Q: The target is an Activator of Hsp90 ATPase homologue 1/2-like C-terminal domain-containing protein: MTNALDLTAPVDTLAMEFTREFDAPVEALFRAHADPELVKQWLGPHGLEMEISEWNFTSHGGYRYTHSNDQGTFGFNGTFHTVRDNEFIVQTFEFEGAPDMVNIEYMWFEDLGNGRSRLRGRSICPNTEARDALLSSGMEGGMTEGYEKLDELLKNL

The starting minibinder is: MKRIIEFDLEDIEDIESKFSDSPLYPNGGKRILVESKKDNRIHVYNKKNVEKVYIEDDKLILEMK

A model of the two together, with the target as the first chain:
Amino acid sequence: MTNALDLTAPVDTLAMEFTREFDAPVEALFRAHADPELVKQWLGPHGLEMEISEWNFTSHGGYRYTHSNDQGTFGFNGTFHTVRDNEFIVQTFEFEGAPDMVNIEYMWFEDLGNGRSRLRGRSICPNTEARDALLSSGMEGGMTEGYEKLDELLKNL
Amino acid sequence: MKRIIEFDLEDIEDIESKFSDSPLYPNGGKRILVESKKDNRIHVYNKKNVEKVYIEDDKLILEMK
């Protein structure tokens, strides 16, 4: 399979960047990020159940969700700043276990033609210590697992 | 299909292995972080997605699954 997550971090910045290609049209990929009933099916690693308590998918709308298993419940929240259909999202992201460490996340949705698409992301962390902690945290593995679930979801849309 | 990732050893500033067993990321596992001065980036690879890692002809080679 050629659809692997490519995660990098530019040295001496606050940024992490990733790309992931998908075997689905860009409209389907975007819809899977917009519709909370779809989002809850793929977002997050295997073994955690997602529940969404707020999902106002529009400019200045708020969101909140949890991931949980038998070991605990982990909350996340933020706001959508820019929502441009099938093209682009800018949002904030906060893990509630590390309060006030708010990331700004940019997501570009790119049409590759022939029923394929690419998600390109950039996450700006509040400081380099937070950025480096995320790189060391196992977050890459969770993203990989989420995008694998998204692959399966997209086959059925 | 086999994916091959290569770094010229002269371009490698640092290589680290990191491990995570956090409840938040229960399958985070072991990762290889390669800092390349060619593009001034840290590249992150999950070891469960890497079939082989070795050095050949002054290159670090990762054969991906």

Where do they meet?

A: The binder's fourth strand pairs, backbone to backbone, with target Leu7, Ala9 and Val11. Its third strand and loops lie against the target's largely helical stretch from Leu135 to Glu148, while binder Leu24 reaches target Phe74 and Phe76. All structures and outcomes here are computed predictions, unverified by measurement.

Q: The first variant gives the binder alanine in place of Gly28, phenylalanine in place of Leu33 and phenylalanine in place of Asn49. Is binding predicted to survive intact?

A: Yes, and it improves, making this the incumbent. Phe33, on the third strand, reaches target Leu135, which leucine did not. In the loops, Ala28 and Phe49 turn glancing contacts into packing against target Gly138 and Thr144. Added nonpolar surface probably helps, though no swap can claim the credit alone.

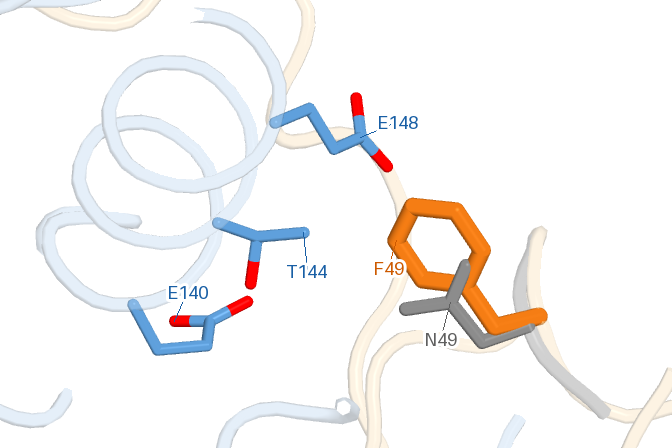
Phenylalanine in place of Asn49 near target Glu140, Thr144 and Glu148, with the old side chain gray, the new one orange and target residues blue. The close-ups each come from a single predicted structure, whose polar contacts are dashed; the text counts only contacts that most of the models share.

Q: True or false: asparagine in place of Ser22, glutamine in place of Arg31 and methionine in place of Val53 strengthen predicted binding.

A: True, binding improves, and all three carry forward. Loop residue Asn22 rests on target Ser137, which serine only grazed. Gln31 keeps arginine's hydrogen bond to the target's Ser136 backbone and adds contact with Gly138. Position 53 has no lasting target contact either way. The closer fit may explain the shared gain.

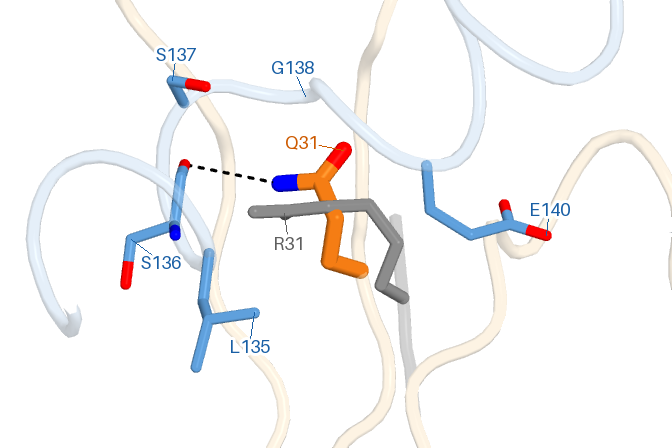
Glutamine in place of Arg31 beside target Ser136, Ser137 and Gly138.

Q: I need a binder at least as good as the incumbent. Does isoleucine in place of Leu24 clear that bar?

A: Yes, it is predicted to match it, and a tie leaves the incumbent in place. This loop side chain keeps target Phe74 and exchanges Leu48 and Phe76 for Phe95. The aromatic patch seems to accept either hydrophobic shape.

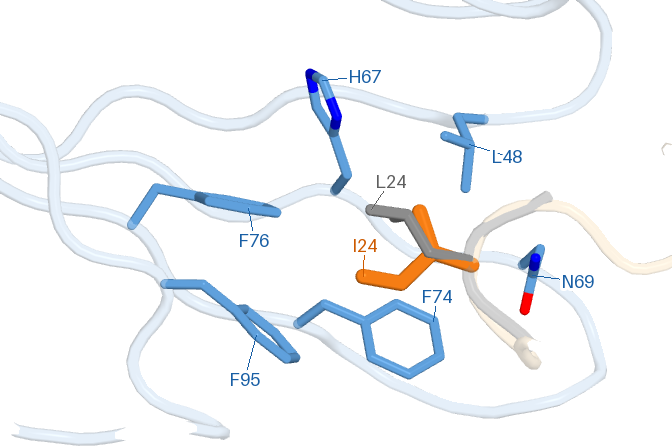
Isoleucine in place of Leu24 among target Leu48, Phe74, Phe76 and Phe95.

Q: Does a variant with leucine in place of each of Tyr25, Phe33 and Val44 enhance predicted binding?

A: No, it reduces binding, so the incumbent stays. In the loop, Leu25 loses tyrosine's reach to target Pro45 and Gly142, while Leu33 only skims Leu135. Leu44 keeps its strand pairing and adds contact with target Thr8 and Leu135, apparently too little to offset losing the rings.

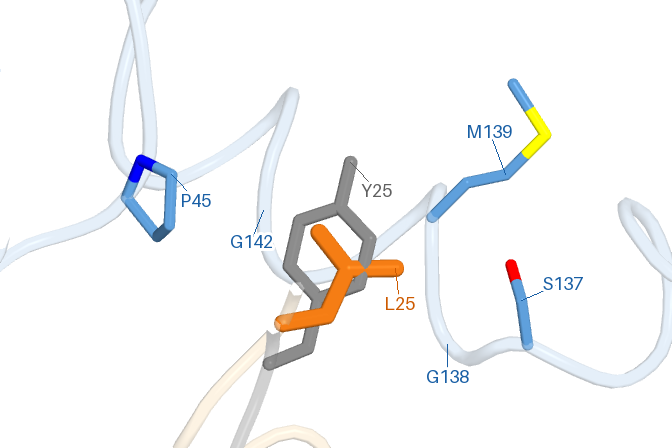
Leucine in place of Tyr25 near target Pro45, Met139 and Gly142.

Q: Do glutamate in place of Tyr25, leucine in place of Ile42 and glutamine in place of Asn46 cost anything?

A: Yes, predicted binding weakens, and the variant is dropped. Glu25 hydrogen-bonds to the target's Gly142 backbone but loses Pro45. On the fourth strand, Leu42 and Gln46 preserve their backbone bonds to target Ala9 and Glu140. Putting a charge where a ring lay, near an acidic helix, is a plausible but unisolated cause.

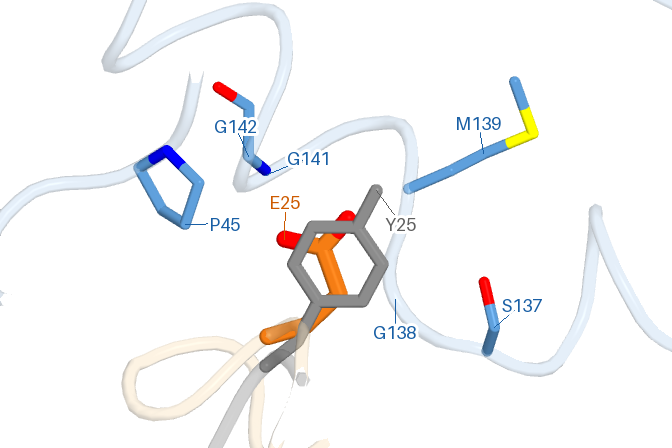
Glutamate in place of Tyr25 near target Pro45, Gly138 and Gly142.

Q: Does modelled binding survive alanine in place of Pro26 intact?

A: Yes, intact, with no change of incumbent. The loop gives up proline's contact with target Gln71, while binder Ser20 settles against Ser137. Neither that proline contact nor the ring's rigidity appears essential.

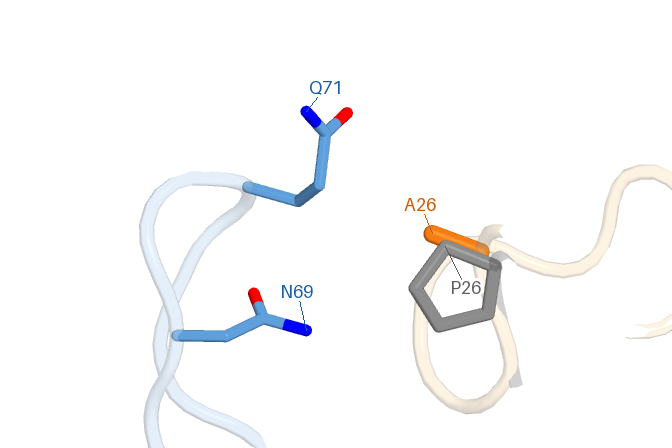
Alanine in place of Pro26 near target Asn69 and Gln71.

Q: True or false: glutamate in place of Lys18, valine in place of Pro23 and methionine in place of Leu24 strengthen predicted binding.

A: False; it is essentially unchanged, and the incumbent stands. Glu18, on the second strand, gains a hydrogen bond to target Ser136. Val23 keeps target Phe74 but loses Asn69 and Gln71. Flexible Met24 keeps target Phe76 and trades Leu48 and Phe74 for Phe95 and Leu134. Gains and losses may cancel.

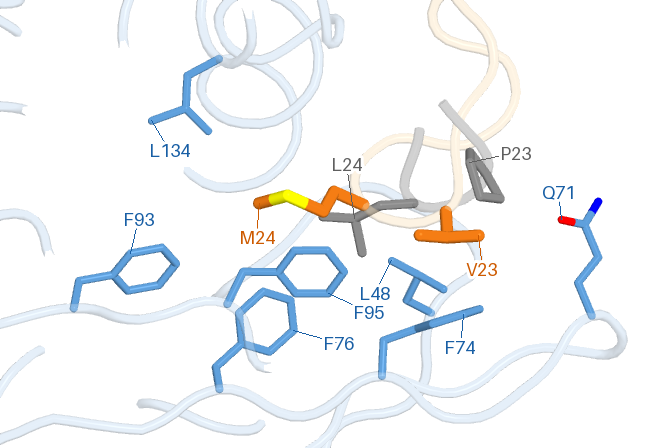
Methionine in place of Leu24 and valine in place of Pro23 near target Phe74, Phe76, Phe95 and Leu134.

Q: I need at least the incumbent's binding. Does serine in place of Asn22 deliver it?

A: Yes, the prediction is a match, so Asn22 stays. Both small polar side chains lie against target Ser137. Since this restores the starting residue, asparagine probably contributed little to the earlier gain.

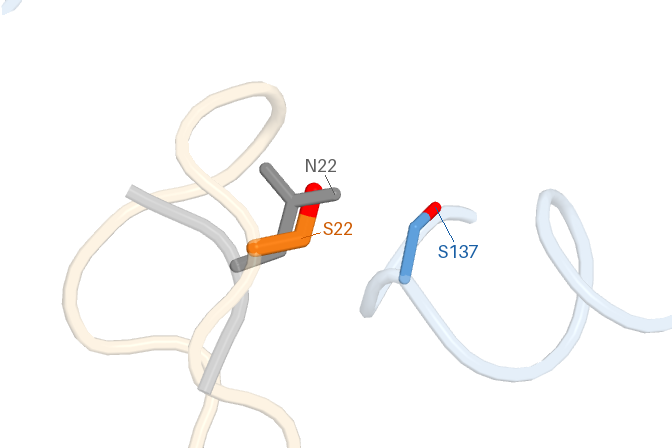
Serine in place of Asn22 beside target Ser137.

Q: Does alanine in place of Asn22 enhance binding?

A: Yes, it enhances predicted binding and becomes the incumbent. Ala22 itself has no steady target contact. However, binder Ser20 now meets target Ser137, and Tyr25 shifts from Ser137 and Met139 toward Gly141, hydrogen-bonding to Glu145. A small nonpolar residue may let the loop seat its tyrosine better than serine or asparagine does.

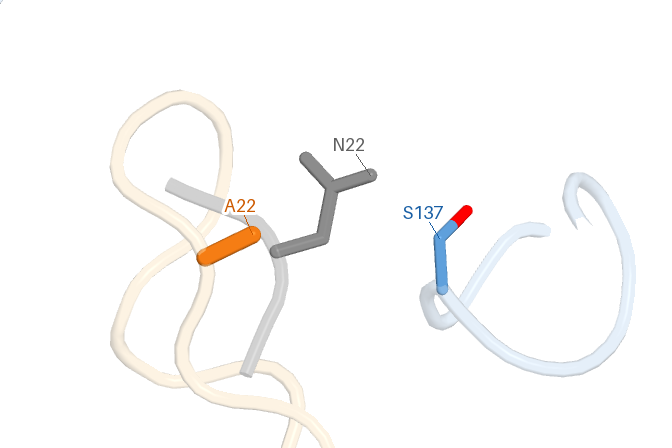
Alanine in place of Asn22 near target Ser137.

Q: Is there a cost to isoleucine in place of Gln31, alanine in place of Val44 and methionine in place of Phe49?

A: Yes, a large predicted loss, so none is kept. Ile31 touches the same target residues as glutamine. Ala44 retains its backbone pairing but no longer packs against target Leu7 or Glu140, and Met49 holds Thr144 but loses Gly141. Thinner packing at both positions may be responsible.

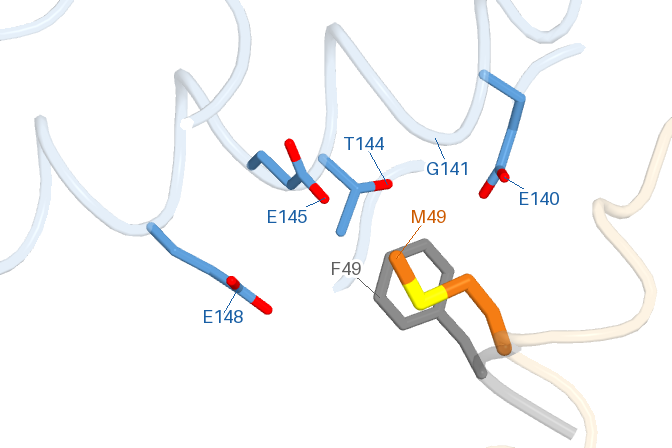
Methionine in place of Phe49 near target Gly141 and Thr144.

Q: Does predicted binding survive glutamate in place of Gln31, isoleucine in place of Phe33 and isoleucine in place of Glu35?

A: No, it weakens greatly, and the incumbent remains. These third-strand positions lose their respective holds on target Ser136 and Gly138, Leu135, and Val11, and the binder shifts. Binder Arg3 finds a salt bridge to target Glu140, but this strand's contacts seem hard to replace.

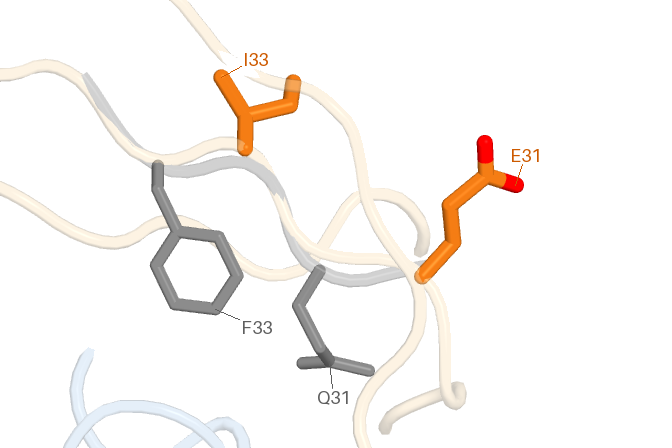
Glutamate in place of Gln31 and isoleucine in place of Phe33, with the old binder laid onto the new pose and no target residue close enough to draw.

Q: True or false: valine in place of Asn40 strengthens predicted binding.

A: False; it gets much weaker, so Asn40 stays. Local contacts do not explain this, since both residues pair with and rest against target Val11. Farther away, binder Tyr25 loses target Gly141 and Glu145. Asparagine may favor a backbone shape at the strand's start that branched valine resists.

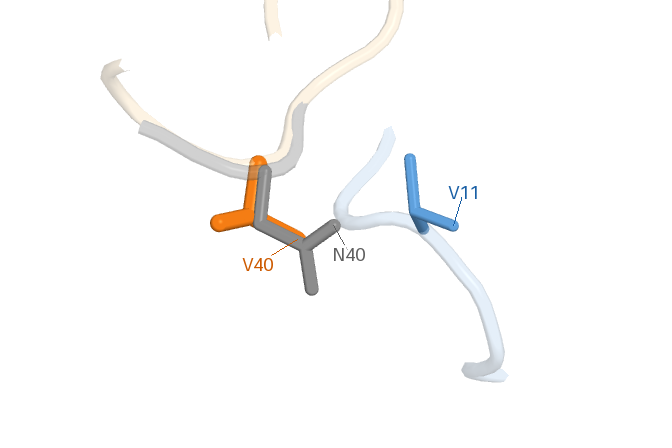
Valine in place of Asn40 beside target Val11.

Q: Does tyrosine in place of His43 meet my bar of equalling the incumbent?

A: Yes, it is expected to match it, without replacing it. Either ring lies against target Thr8 across the paired strands, so the larger one apparently offers little extra.

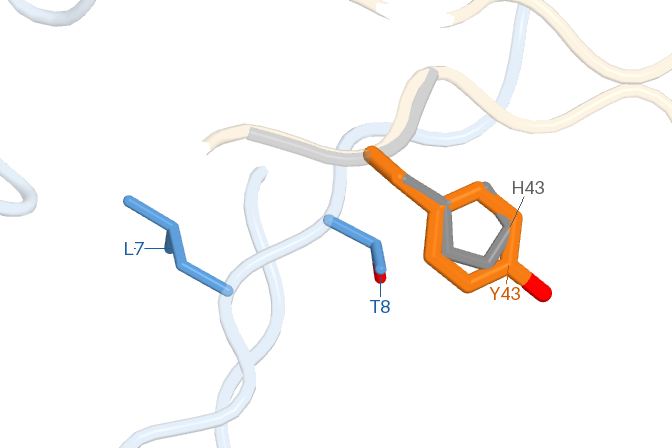
Tyrosine in place of His43 near target Leu7 and Thr8.

Q: Do asparagine in place of Pro26, isoleucine in place of Phe33 and histidine in place of Tyr45 enhance binding?

A: No, they reduce predicted binding and are set aside. Asn26 gains a hydrogen bond to the target's His46 backbone, and fourth-strand position 45 only brushes Glu140 either way. Ile33 touches target Ser136 instead of Leu135, while binder Tyr25 loses Pro45 and Gly141. Losing Phe33 is again a suspect, though not tested alone.

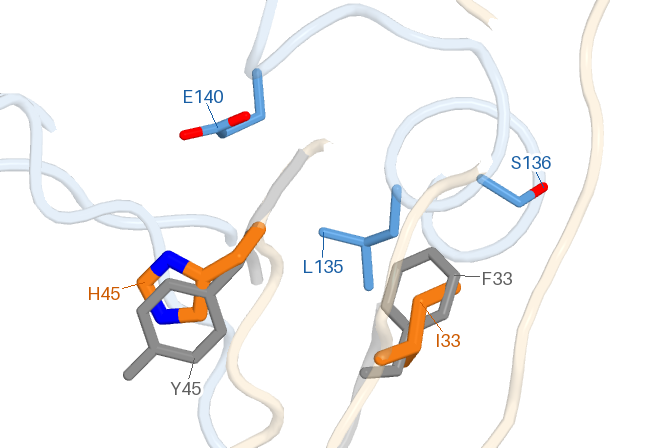
Isoleucine in place of Phe33 and histidine in place of Tyr45 near target Leu135, Ser136 and Glu140.

Q: Do glycine in place of Ala28, methionine in place of Lys37 and asparagine in place of Phe49 cost anything?

A: Yes, much predicted binding is lost, and the incumbent holds. Position 28 has only marginal contact before and after, and loop position 37 has nothing steady. The clearest change is that small, polar Asn49 cannot cover target Gly141 and Thr144 as the ring does, which probably matters most.

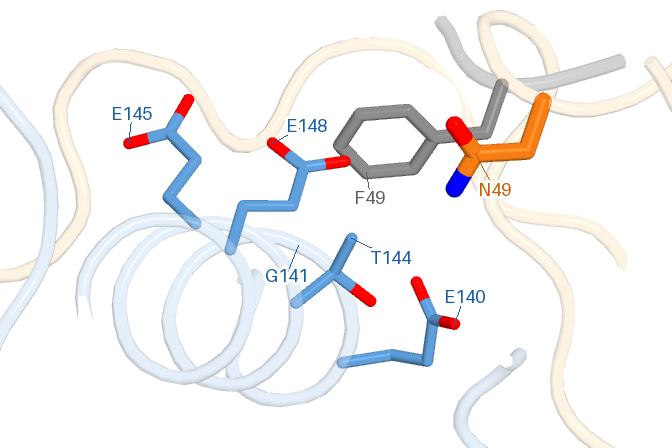
Asparagine in place of Phe49 near target Glu140, Gly141 and Thr144.

Q: Does modelled binding survive glycine in place of Pro23, tyrosine in place of Arg41 and valine in place of Ile42?

A: No, it weakens sharply, and these swaps are dropped. Gly23 loses target Asn69, Gln71 and Phe74, and may loosen the loop. Tyr41 still lies on target Thr8 and Pro10, but loses the hydrogen bond to Thr8 and replaces the Glu17 salt bridge with a hydrogen bond. Val42 keeps its pairing with target Ala9. The blame cannot be divided.

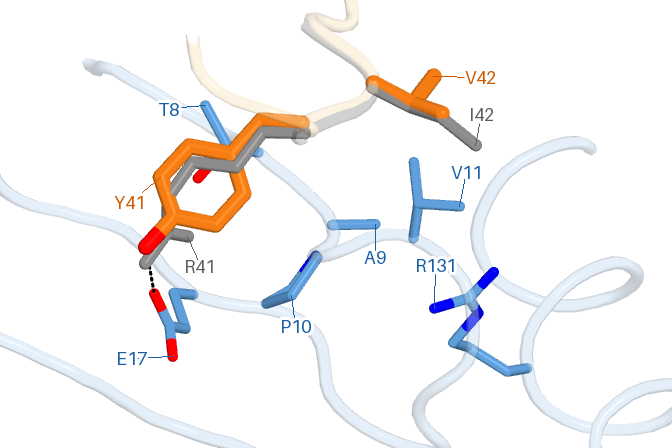
Tyrosine in place of Arg41 and valine in place of Ile42 near target Thr8, Ala9, Pro10 and Glu17.

Q: Which design is best overall?

A: The one carrying Ala22, Ala28, Gln31, Phe33, Phe49 and Met53, predicted to bind far better than the start: MKRIIEFDLEDIEDIESKFSDAPLYPNAGKQIFVESKKDNRIHVYNKKFVEKMYIEDDKLILEMK

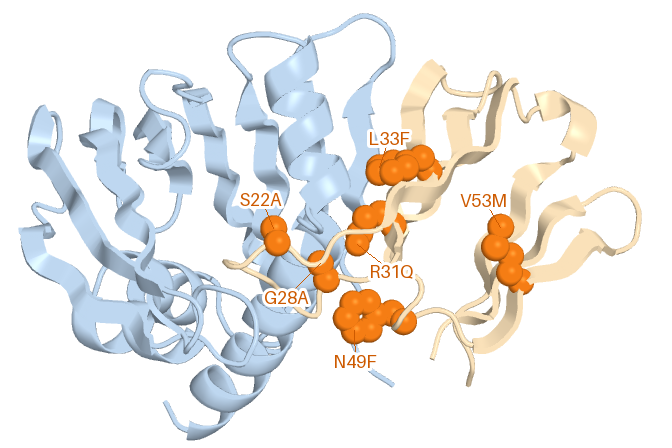
The final complex, with the target pale blue, the binder pale orange and side chains that differ from the start as orange spheres.

Q: What does this target want from a binder?

A: The predictions favor a strand paired with target Leu7 to Val11, carrying Asn40, a positive Arg41 facing target Glu17, and a nonpolar Val44 against Leu7. Along the target's helical stretch they favor binder rings: Tyr25 by Gly141 and Glu145, Phe33 on Leu135, and Phe49 over Gly141 and Thr144, where glycine's lack of a side chain leaves room. They also favor neutral Gln31 by target Ser136, alanine at binder position 22, and a hydrophobic residue at 24 for the phenylalanine patch. Binder positions 24, 26 and 43 tolerate the single swaps tried.

They argue against valine at binder position 40 and, from combined swaps only, against removing those rings, shrinking Val44, reworking the third strand's contact face, or pairing glycine at 23 with loss of the charge at 41.